# Side-chain swaps in a nanobody against a phage tail assembly protein

Let's begin with a leucine. It sits in a loop near the C-terminus of our target, a phage tail assembly protein from an unclassified Shewanella, where it offers a greasy side chain between a lysine and a serine.

Here is the target: MSKNTVITLVNPIKRGDTEIKEITLTKPTAGHLRGLKTANVVELDFDSHKKLVPRLTDLTEAEFLSLDVEDVLTIQTEVAGFFVASKLSQLA

And here is our starting binder, a nanobody of 117 residues: QVQLVESGGGLVQPGGSLRLSCAASRSMVTFVYVGWYRQAPGKERESVASHFASSEIKYADSVKGRFTISRDNAKNTVYLQMNSLKPEDTAVYYCTTYDILTKETSWGQGTQVTVSS

In silico complex, binder last:
Amino acid sequence: MSKNTVITLVNPIKRGDTEIKEITLTKPTAGHLRGLKTANVVELDFDSHKKLVPRLTDLTEAEFLSLDVEDVLTIQTEVAGFFVASKLSQLA
Amino acid sequence: QVQLVESGGGLVQPGGSLRLSCAASRSMVTFVYVGWYRQAPGKERESVASHFASSEIKYADSVKGRFTISRDNAKNTVYLQMNSLKPEDTAVYYCTTYDILTKETSWGQGTQVTVSS
Repeated sequence: MSKNTVITLVNPIKRGDTEIKEITLTKPTAGHLRGLKTANVVELDFDSHKKLVPRLTDLTEAEFLSLDVEDVLTIQTEVAGFFVASKLSQLA
Repeated sequence: QVQLVESGGGLVQPGGSLRLSCAASRSMVTFVYVGWYRQAPGKERESVASHFASSEIKYADSVKGRFTISRDNAKNTVYLQMNSLKPEDTAVYYCTTYDILTKETSWGQGTQVTVSS
């Protein structure tokens, strides 16, 4: 809850004349999940994350689709982590 | 299934330092949680330090300011730096992980830390 997450891309992507080297990820709220199933997000369903990530970042869907798969997995894991962090914190 | 191997335990005098390592047998990029637990003789196992994928870190009150957890995904290793050790830190320390992709919790075999004169 306390902060935005910054993810450094291993493989920057182009945006016009510049590069996107970092992604700032906003903590999801219920409004961000409209039309999505939470279980699919936690299970790293690609289509669910394709829709969700542009709601949590300044990336467009096209930019998300242009990411290297290594960076996609990192982003997916960070997003899914928001959904289980409270439970894992209770175990900690 | 991931294998976790702890190392770095041993005997140390009060006030000393130890660095524990936990080597994972595969990539940790989907480990949404990595952490350290400890269990002293006759006591319940307790969480010591937790590192979440979102970079949130939590410590038990008894170790705050003295212990630091870190992770190095490039080396598939989790660390626990333990400074200013006290006799009450004597325990078997276990590395633990949770993989969001496989939904599996994994535990290492543990490494003994003994703080004694």

Every structure and outcome here is computed, and none has been checked by experiment. Numbering runs sequentially along each chain, without an antibody scheme.

That leucine is the target's Leu88, and at the start the binder's Val32 and Phe52 rest against it. The binder's CDR1 and CDR2 loops also meet a target helix that includes Leu73, Glu78 and Gly81, while CDR3 reaches target Val42, Leu44 and Val84. Each mutant is made from the best design so far, which we call the current lead, and is compared with it.

Mutant 1. We start with two swaps in CDR1, T30K and Y33W. Thr30 rests on the target's Leu73, and Tyr33 only grazes its Leu88 and Ala92. According to the structural model, the pair greatly decreases binding. The binder can no longer be placed reliably, so we have no new contacts to read. Both replacements are larger and may crowd the interface, but we cannot separate their effects.

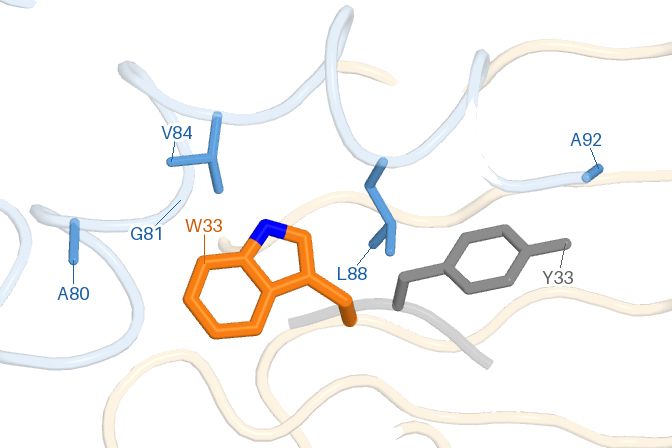
The Y33W swap, with the old side chain in gray, the new one in orange, and target Ala80, Gly81, Val84, Leu88 and Ala92 in blue. Here and below, any dashes link polar atoms that lie close in one sampled model; the text counts only contacts that most of the models share.

Mutant 2. In CDR3, I100F replaces an isoleucine that leans on target Val84. The predicted interaction suffers badly, and no dependable pose emerges. Phenylalanine is hydrophobic too, so the trouble is probably the size or shape of its flat ring.

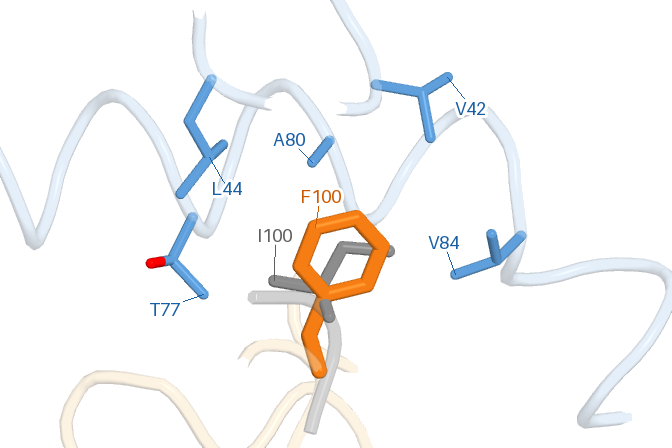
I100F among target Val42, Leu44, Thr77, Ala80 and Val84.

Mutant 3. Now to CDR2 and S54R. Ser54 hydrogen-bonds to target Glu78 through its own backbone. The modelled grip on the target neither tightens nor loosens appreciably. Arginine keeps that bond, but the salt bridge you might expect beside a glutamate does not appear, so the charge seems to go unused.

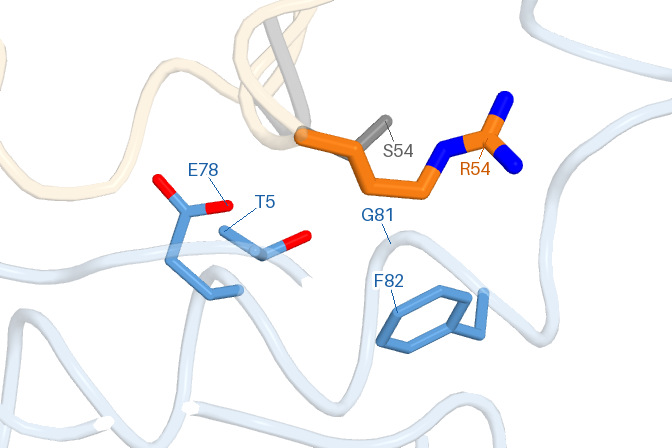
S54R beside target Thr5, Glu78, Gly81 and Phe82.

Mutant 4. Here Y33W is paired with S54D, changing the tyrosine that brushes target Leu88 and Ala92 and the serine bonded to target Glu78. Affinity is estimated to be far lower than that of the current lead, and the pose is uncertain. Tryptophan has now featured in two large losses, which makes it a suspect, although aspartate could also be repelled by Glu78.

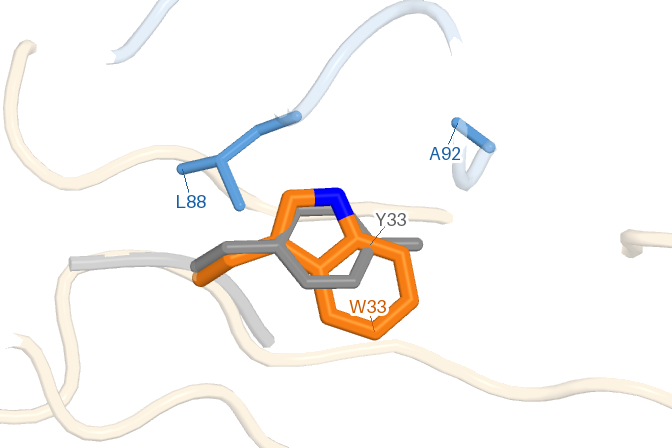
Y33W near target Leu88 and Ala92.

Mutant 5. V32I adds one carbon to a CDR1 valine that touches target Gly81 and Leu88. In the model, binding is essentially unaffected. Isoleucine additionally reaches target Thr77, Ala80 and Val84, and binder Lys103 gains a salt bridge to target Glu43, while binder Thr30 leaves target Leu73. Notice that touching more of the target need not improve a design.

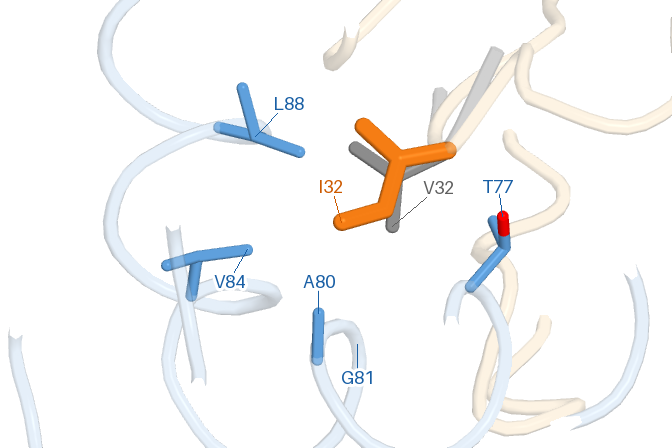
V32I with target Thr77, Ala80, Gly81, Val84 and Leu88.

Mutant 6. Y33M puts a flexible chain in place of the ring that skims target Leu88 and Ala92. The computed interaction is about the same. Methionine just reaches Leu88, and binder Phe52 picks up target Ala85. In this pose, the tyrosine ring apparently contributes little.

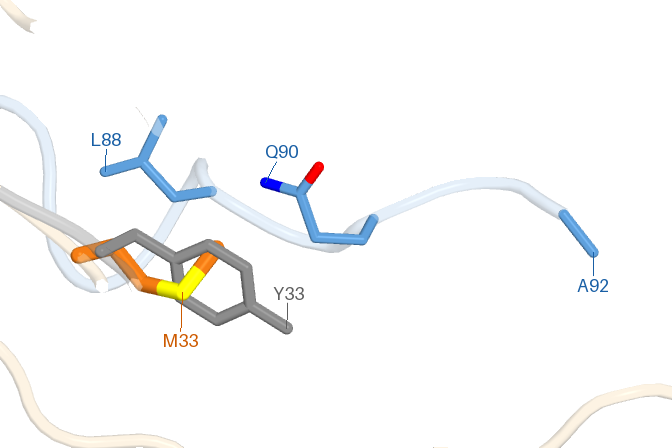
Y33M near target Leu88, Gln90 and Ala92.

Mutant 7. Two CDR3 swaps come together, Y98W and K103R. Tyr98 lightly touches target Leu88, and Lys103 hydrogen-bonds to the backbone of target Val42. The predicted grip stays much as it was. Tryptophan settles on target Leu91 and binder Ile100 gains target Ala80, but arginine loses the hydrogen bond and only grazes target Val42 and Glu43. The gains and the loss may cancel.

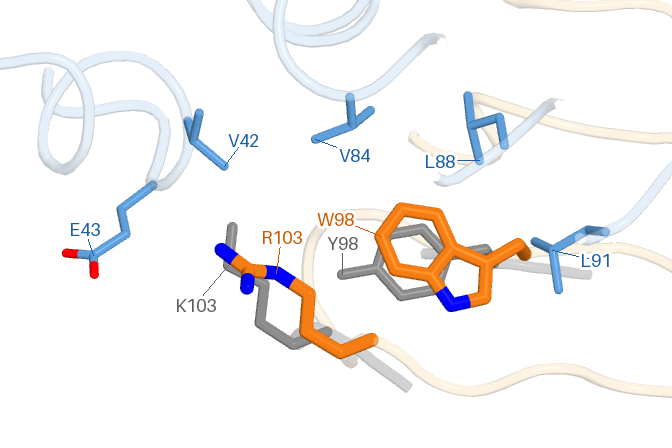
Y98W and K103R with target Val42, Glu43, Val84, Leu88 and Leu91.

Mutant 8. With V32M we return to the valine over target Gly81 and Leu88. Estimated affinity is lower than that of the current lead. Methionine touches the same residues as isoleucine did, the Lys103 salt bridge to target Glu43 appears again, and binder Ala53 meets target Thr77. However, binder Ile100 loses target Val84. Perhaps the longer chain displaces a neighbour that valine and isoleucine leave in place.

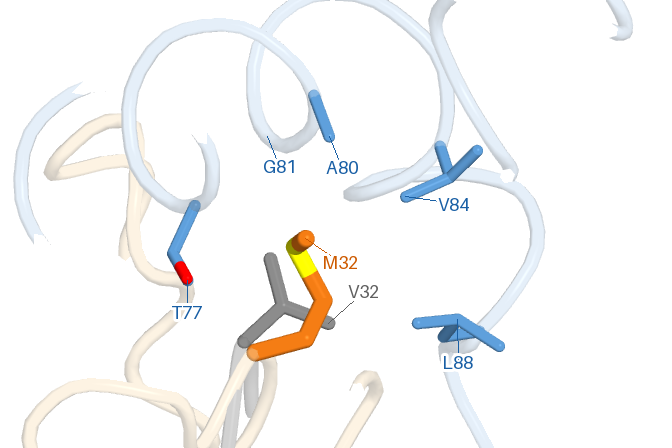
V32M with target Thr77, Ala80, Gly81, Val84 and Leu88.

Mutant 9. Next come T30I and E56I. Thr30 lies against target Leu73, while Glu56, in CDR2, has no lasting contact with the target. According to the model, binding decreases sharply, leaving no trustworthy pose. Isoleucine next to a leucine sounds reasonable, but each swap removes a polar group that might support its loop, and either could be responsible.

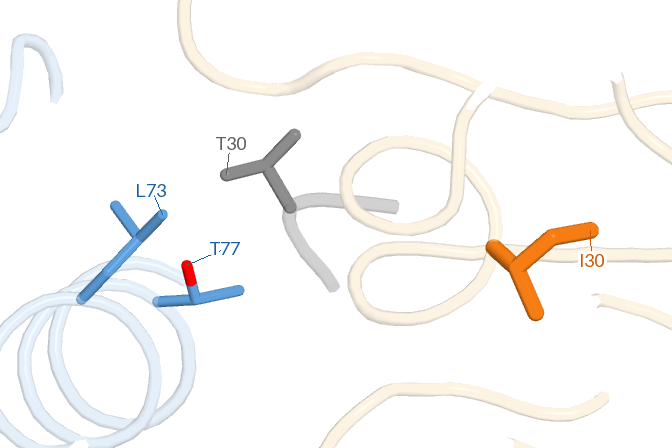
T30I laid onto the earlier design's pose, beside target Leu73 and Thr77.

Mutant 10. S50V and I100V change a CDR2 serine that scarcely reaches target Ala92 and the isoleucine on target Val84. The predicted interaction suffers, and the binder's placement becomes unclear. A shorter side chain at 100 may leave a gap, though the swap at 50 could matter as much.

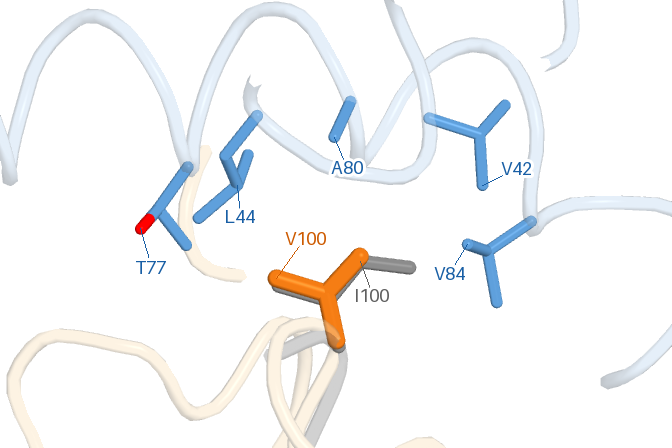
I100V among target Val42, Leu44, Thr77, Ala80 and Val84.

Mutant 11. Now take S50N with F52W, both in CDR2. Ser50 brushes target Ala92, and Phe52 presses on target Leu88 and Ala92. The modelled grip hardly changes. Asparagine finds no steady partner, tryptophan keeps Leu88 and trades Ala92 for target Ser89, and binder Lys103 pairs with target Glu43. There seems to be room for a larger ring here, with no evident reward.

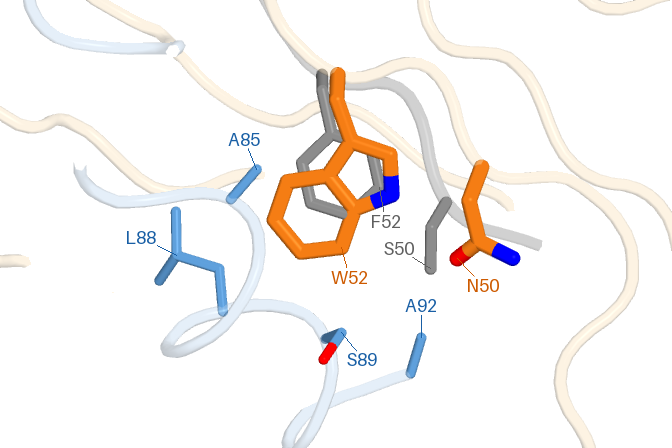
F52W and S50N with target Ala85, Leu88, Ser89 and Ala92.

Mutant 12. I100N replaces the isoleucine on target Val84 with a polar amide of similar size. Affinity is estimated to fall far below that of the current lead, with no reliable pose. An amide is probably costly to bury against this hydrophobic patch. Taken with the phenylalanine result, this suggests that both shape and greasiness count.

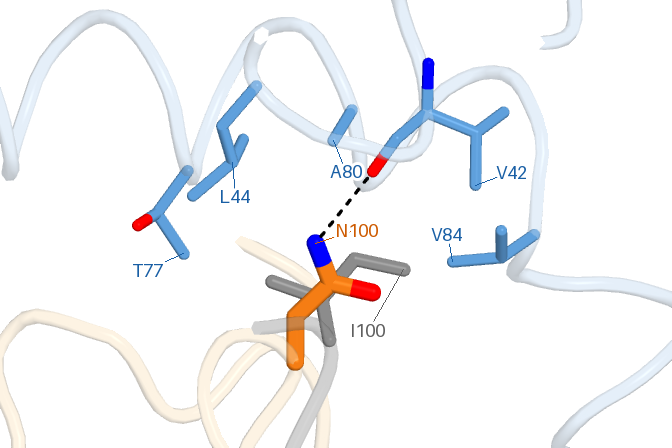
I100N among target Val42, Leu44, Thr77, Ala80 and Val84.

Mutant 13. T30G removes the side chain that rests on target Leu73. The model predicts decreased binding and cannot settle on a pose. Glycine gives up packing surface and makes a backbone more flexible, and either might unsettle CDR1. The starting design is still our current lead.

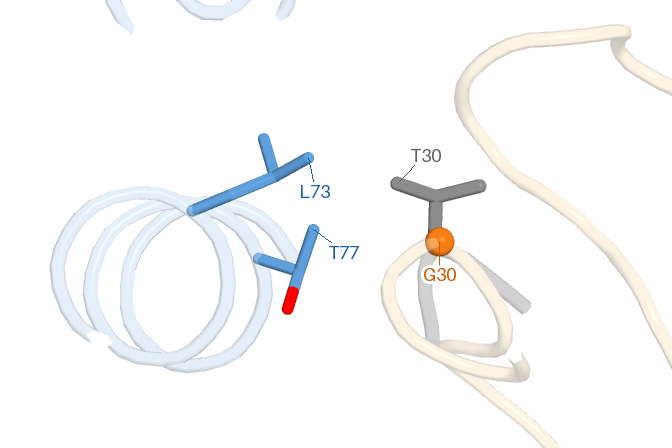
T30G beside target Leu73 and Thr77.

Mutant 14. S54Q revisits the serine whose backbone bonds to target Glu78. The predicted interaction benefits. Glutamine keeps that bond, adds hydrogen bonds to both the side chain and the backbone of Glu78, and lies against target Thr5 and Phe82. Its neutral amide seems to have the reach that serine lacks and a geometry that arginine doesn't offer. This mutant becomes the current lead.

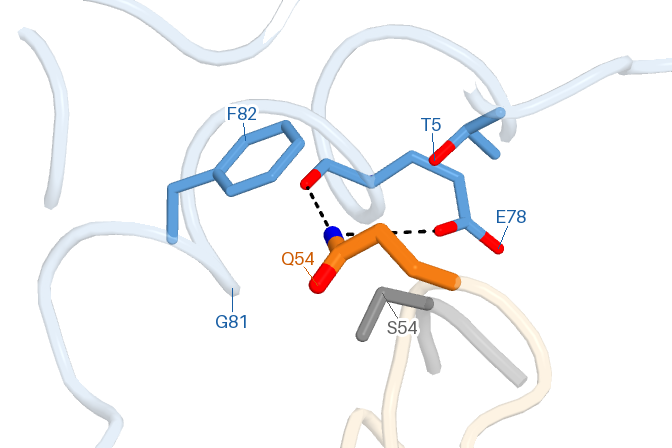
S54Q beside target Thr5, Glu78, Gly81 and Phe82.

Mutant 15. On top of S54Q come Y33E and K58N. In the current lead, Tyr33 rests on target Leu88 and Leu91, while Lys58 in CDR2 has no steady partner. The computed grip tightens. Glu33 lies along target Ser86, Lys87 and Leu88, hydrogen-bonding to the serine and to the backbone of the other two, as a carboxylate is well suited to do. Binder Tyr37 also bonds to the Leu88 backbone, and binder Phe52 moves from Leu88 to target Ala85 and Ser86. The binder's Thr30 and Val32 let go of target Leu73 and Leu88, respectively. Asn58 makes no steady contact, so glutamate is the likelier contributor, but this pair cannot establish that. Both swaps are carried forward.

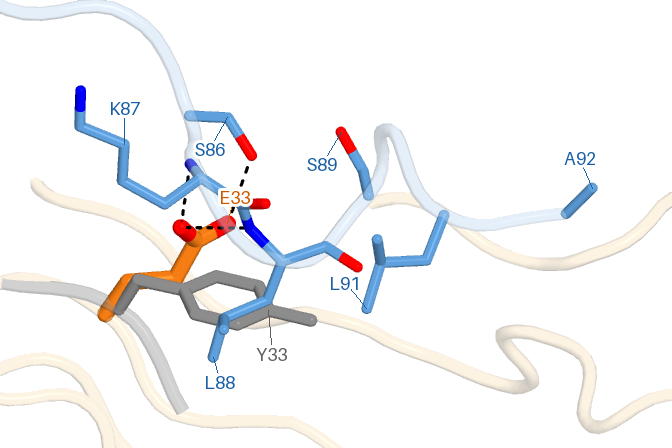
Y33E with target Ser86, Lys87, Leu88, Ser89, Leu91 and Ala92.

Mutant 16. E56D shortens a CDR2 glutamate that has no lasting contact with the target. Estimated affinity is far lower than that of the current lead. Aspartate makes no steady contact either. Nearby, binder Gln54 now packs against target Glu78 but loses its bond to that residue's backbone and its contact with target Phe82, while binder Tyr98 gains target Leu88. An indirect disturbance of CDR2 is possible, though the contacts don't fully explain so large a drop.

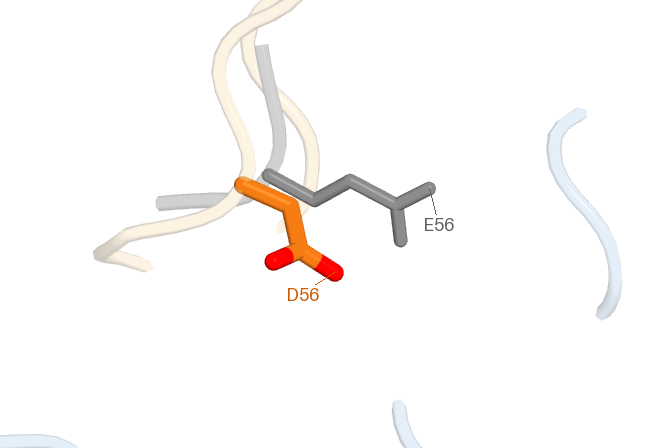
E56D, with no target residue close enough to be drawn.

Mutant 17. Consider E33D with Y98R. Glu33 bonds to the target loop from Ser86 to Leu88, and Tyr98 leans on target Lys87. According to the model, the pair greatly decreases binding. Yet aspartate keeps the hydrogen bonds, losing only the packing on Lys87. Arginine touches Lys87 and bonds to the backbone of target Ala85, and binder Thr30 regains target Leu73. These contacts offer little explanation. A positive charge beside lysine, or strain from the shorter acid, may be the cost.

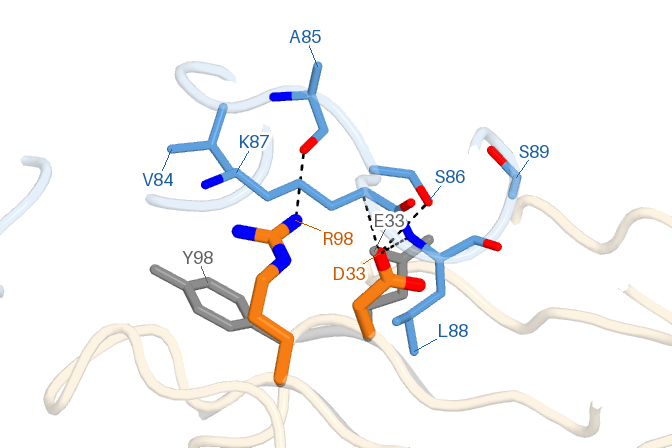
E33D and Y98R with the target loop from Val84 to Ser89.

Mutant 18. Y98I replaces that same tyrosine on target Lys87 with a compact, branched side chain. The modelled interaction benefits. Isoleucine touches both Lys87 and target Leu88. On the binder side, framework Ser47 now bonds to the Leu88 backbone, Ser50 packs against Leu88, and Asn58 meets target Ser89. Removing the ring may let the target's loop settle closer. This is our new current lead.

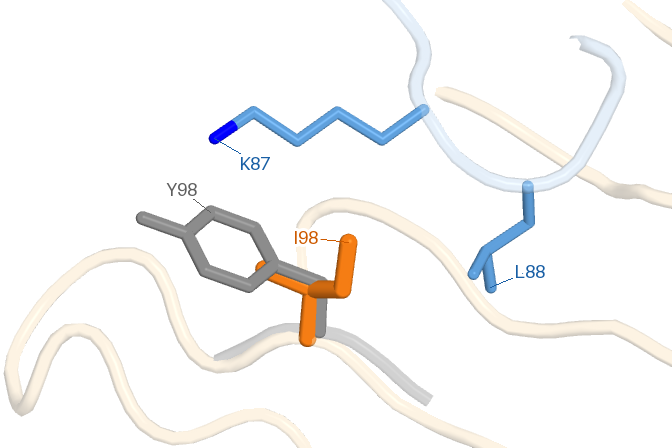
Y98I beside target Lys87 and Leu88.

Mutant 19. E33L puts a hydrocarbon side chain where glutamate bonds to target Ser86 and the backbone of target Lys87 and Leu88. The predicted grip loosens greatly. Leu33 holds no steady contact, and the pose shifts. The binder's Tyr37, Ser47 and Ser50 lose contacts with Leu88. Instead, Tyr37 bonds to the backbone of target Leu91, binder Val32 returns to Leu88, and binder Phe52 meets target Gly81. This single swap supports the idea that glutamate's hydrogen bonds anchor the loop.

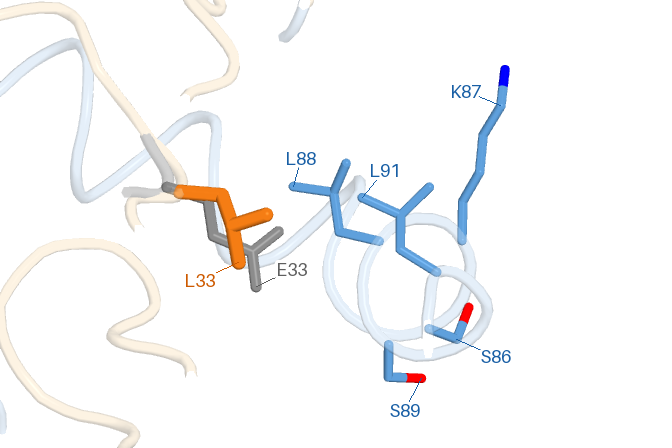
E33L with target Ser86, Lys87, Leu88, Ser89 and Leu91.

The best design overall is therefore mutant 18, which carries Y33E, S54Q, K58N and Y98I. It is predicted to bind far better than the start, and its interface is modelled with confidence.

Here is its sequence: QVQLVESGGGLVQPGGSLRLSCAASRSMVTFVEVGWYRQAPGKERESVASHFAQSEINYADSVKGRFTISRDNAKNTVYLQMNSLKPEDTAVYYCTTIDILTKETSWGQGTQVTVSS

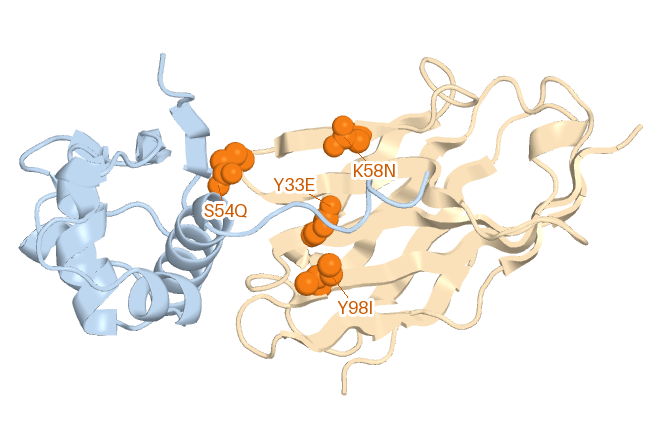
The whole final complex, with the target in pale blue, the binder in pale orange, and the side chains that differ from the start as orange spheres.

So what does this target want from a binder? The predictions favor two polar anchors: glutamate at binder position 33, bonding to the target loop from Ser86 to Leu88, and glutamine at 54, bonding to target Glu78. They also favor isoleucine at 98, where it joins the binder's Tyr37, Ser50 and Thr96 around target Leu88, and isoleucine at 100, against target Leu44, Thr77 and Val84. Along the target helix, they support keeping threonine at binder position 30 and valine or isoleucine at 32, while position 52 appears to accept either phenylalanine or tryptophan.

The predictions argue against phenylalanine or asparagine at 100, glycine at 30, methionine at 32 and leucine in place of the glutamate at 33. Tryptophan or aspartate at 33, aspartate at 54 and arginine at 98 are suspect too, although each appears only alongside another swap. Finally, they favor leaving the binder's Glu56 alone, since shortening it is computed to cost a great deal even though it has no steady contact with the target.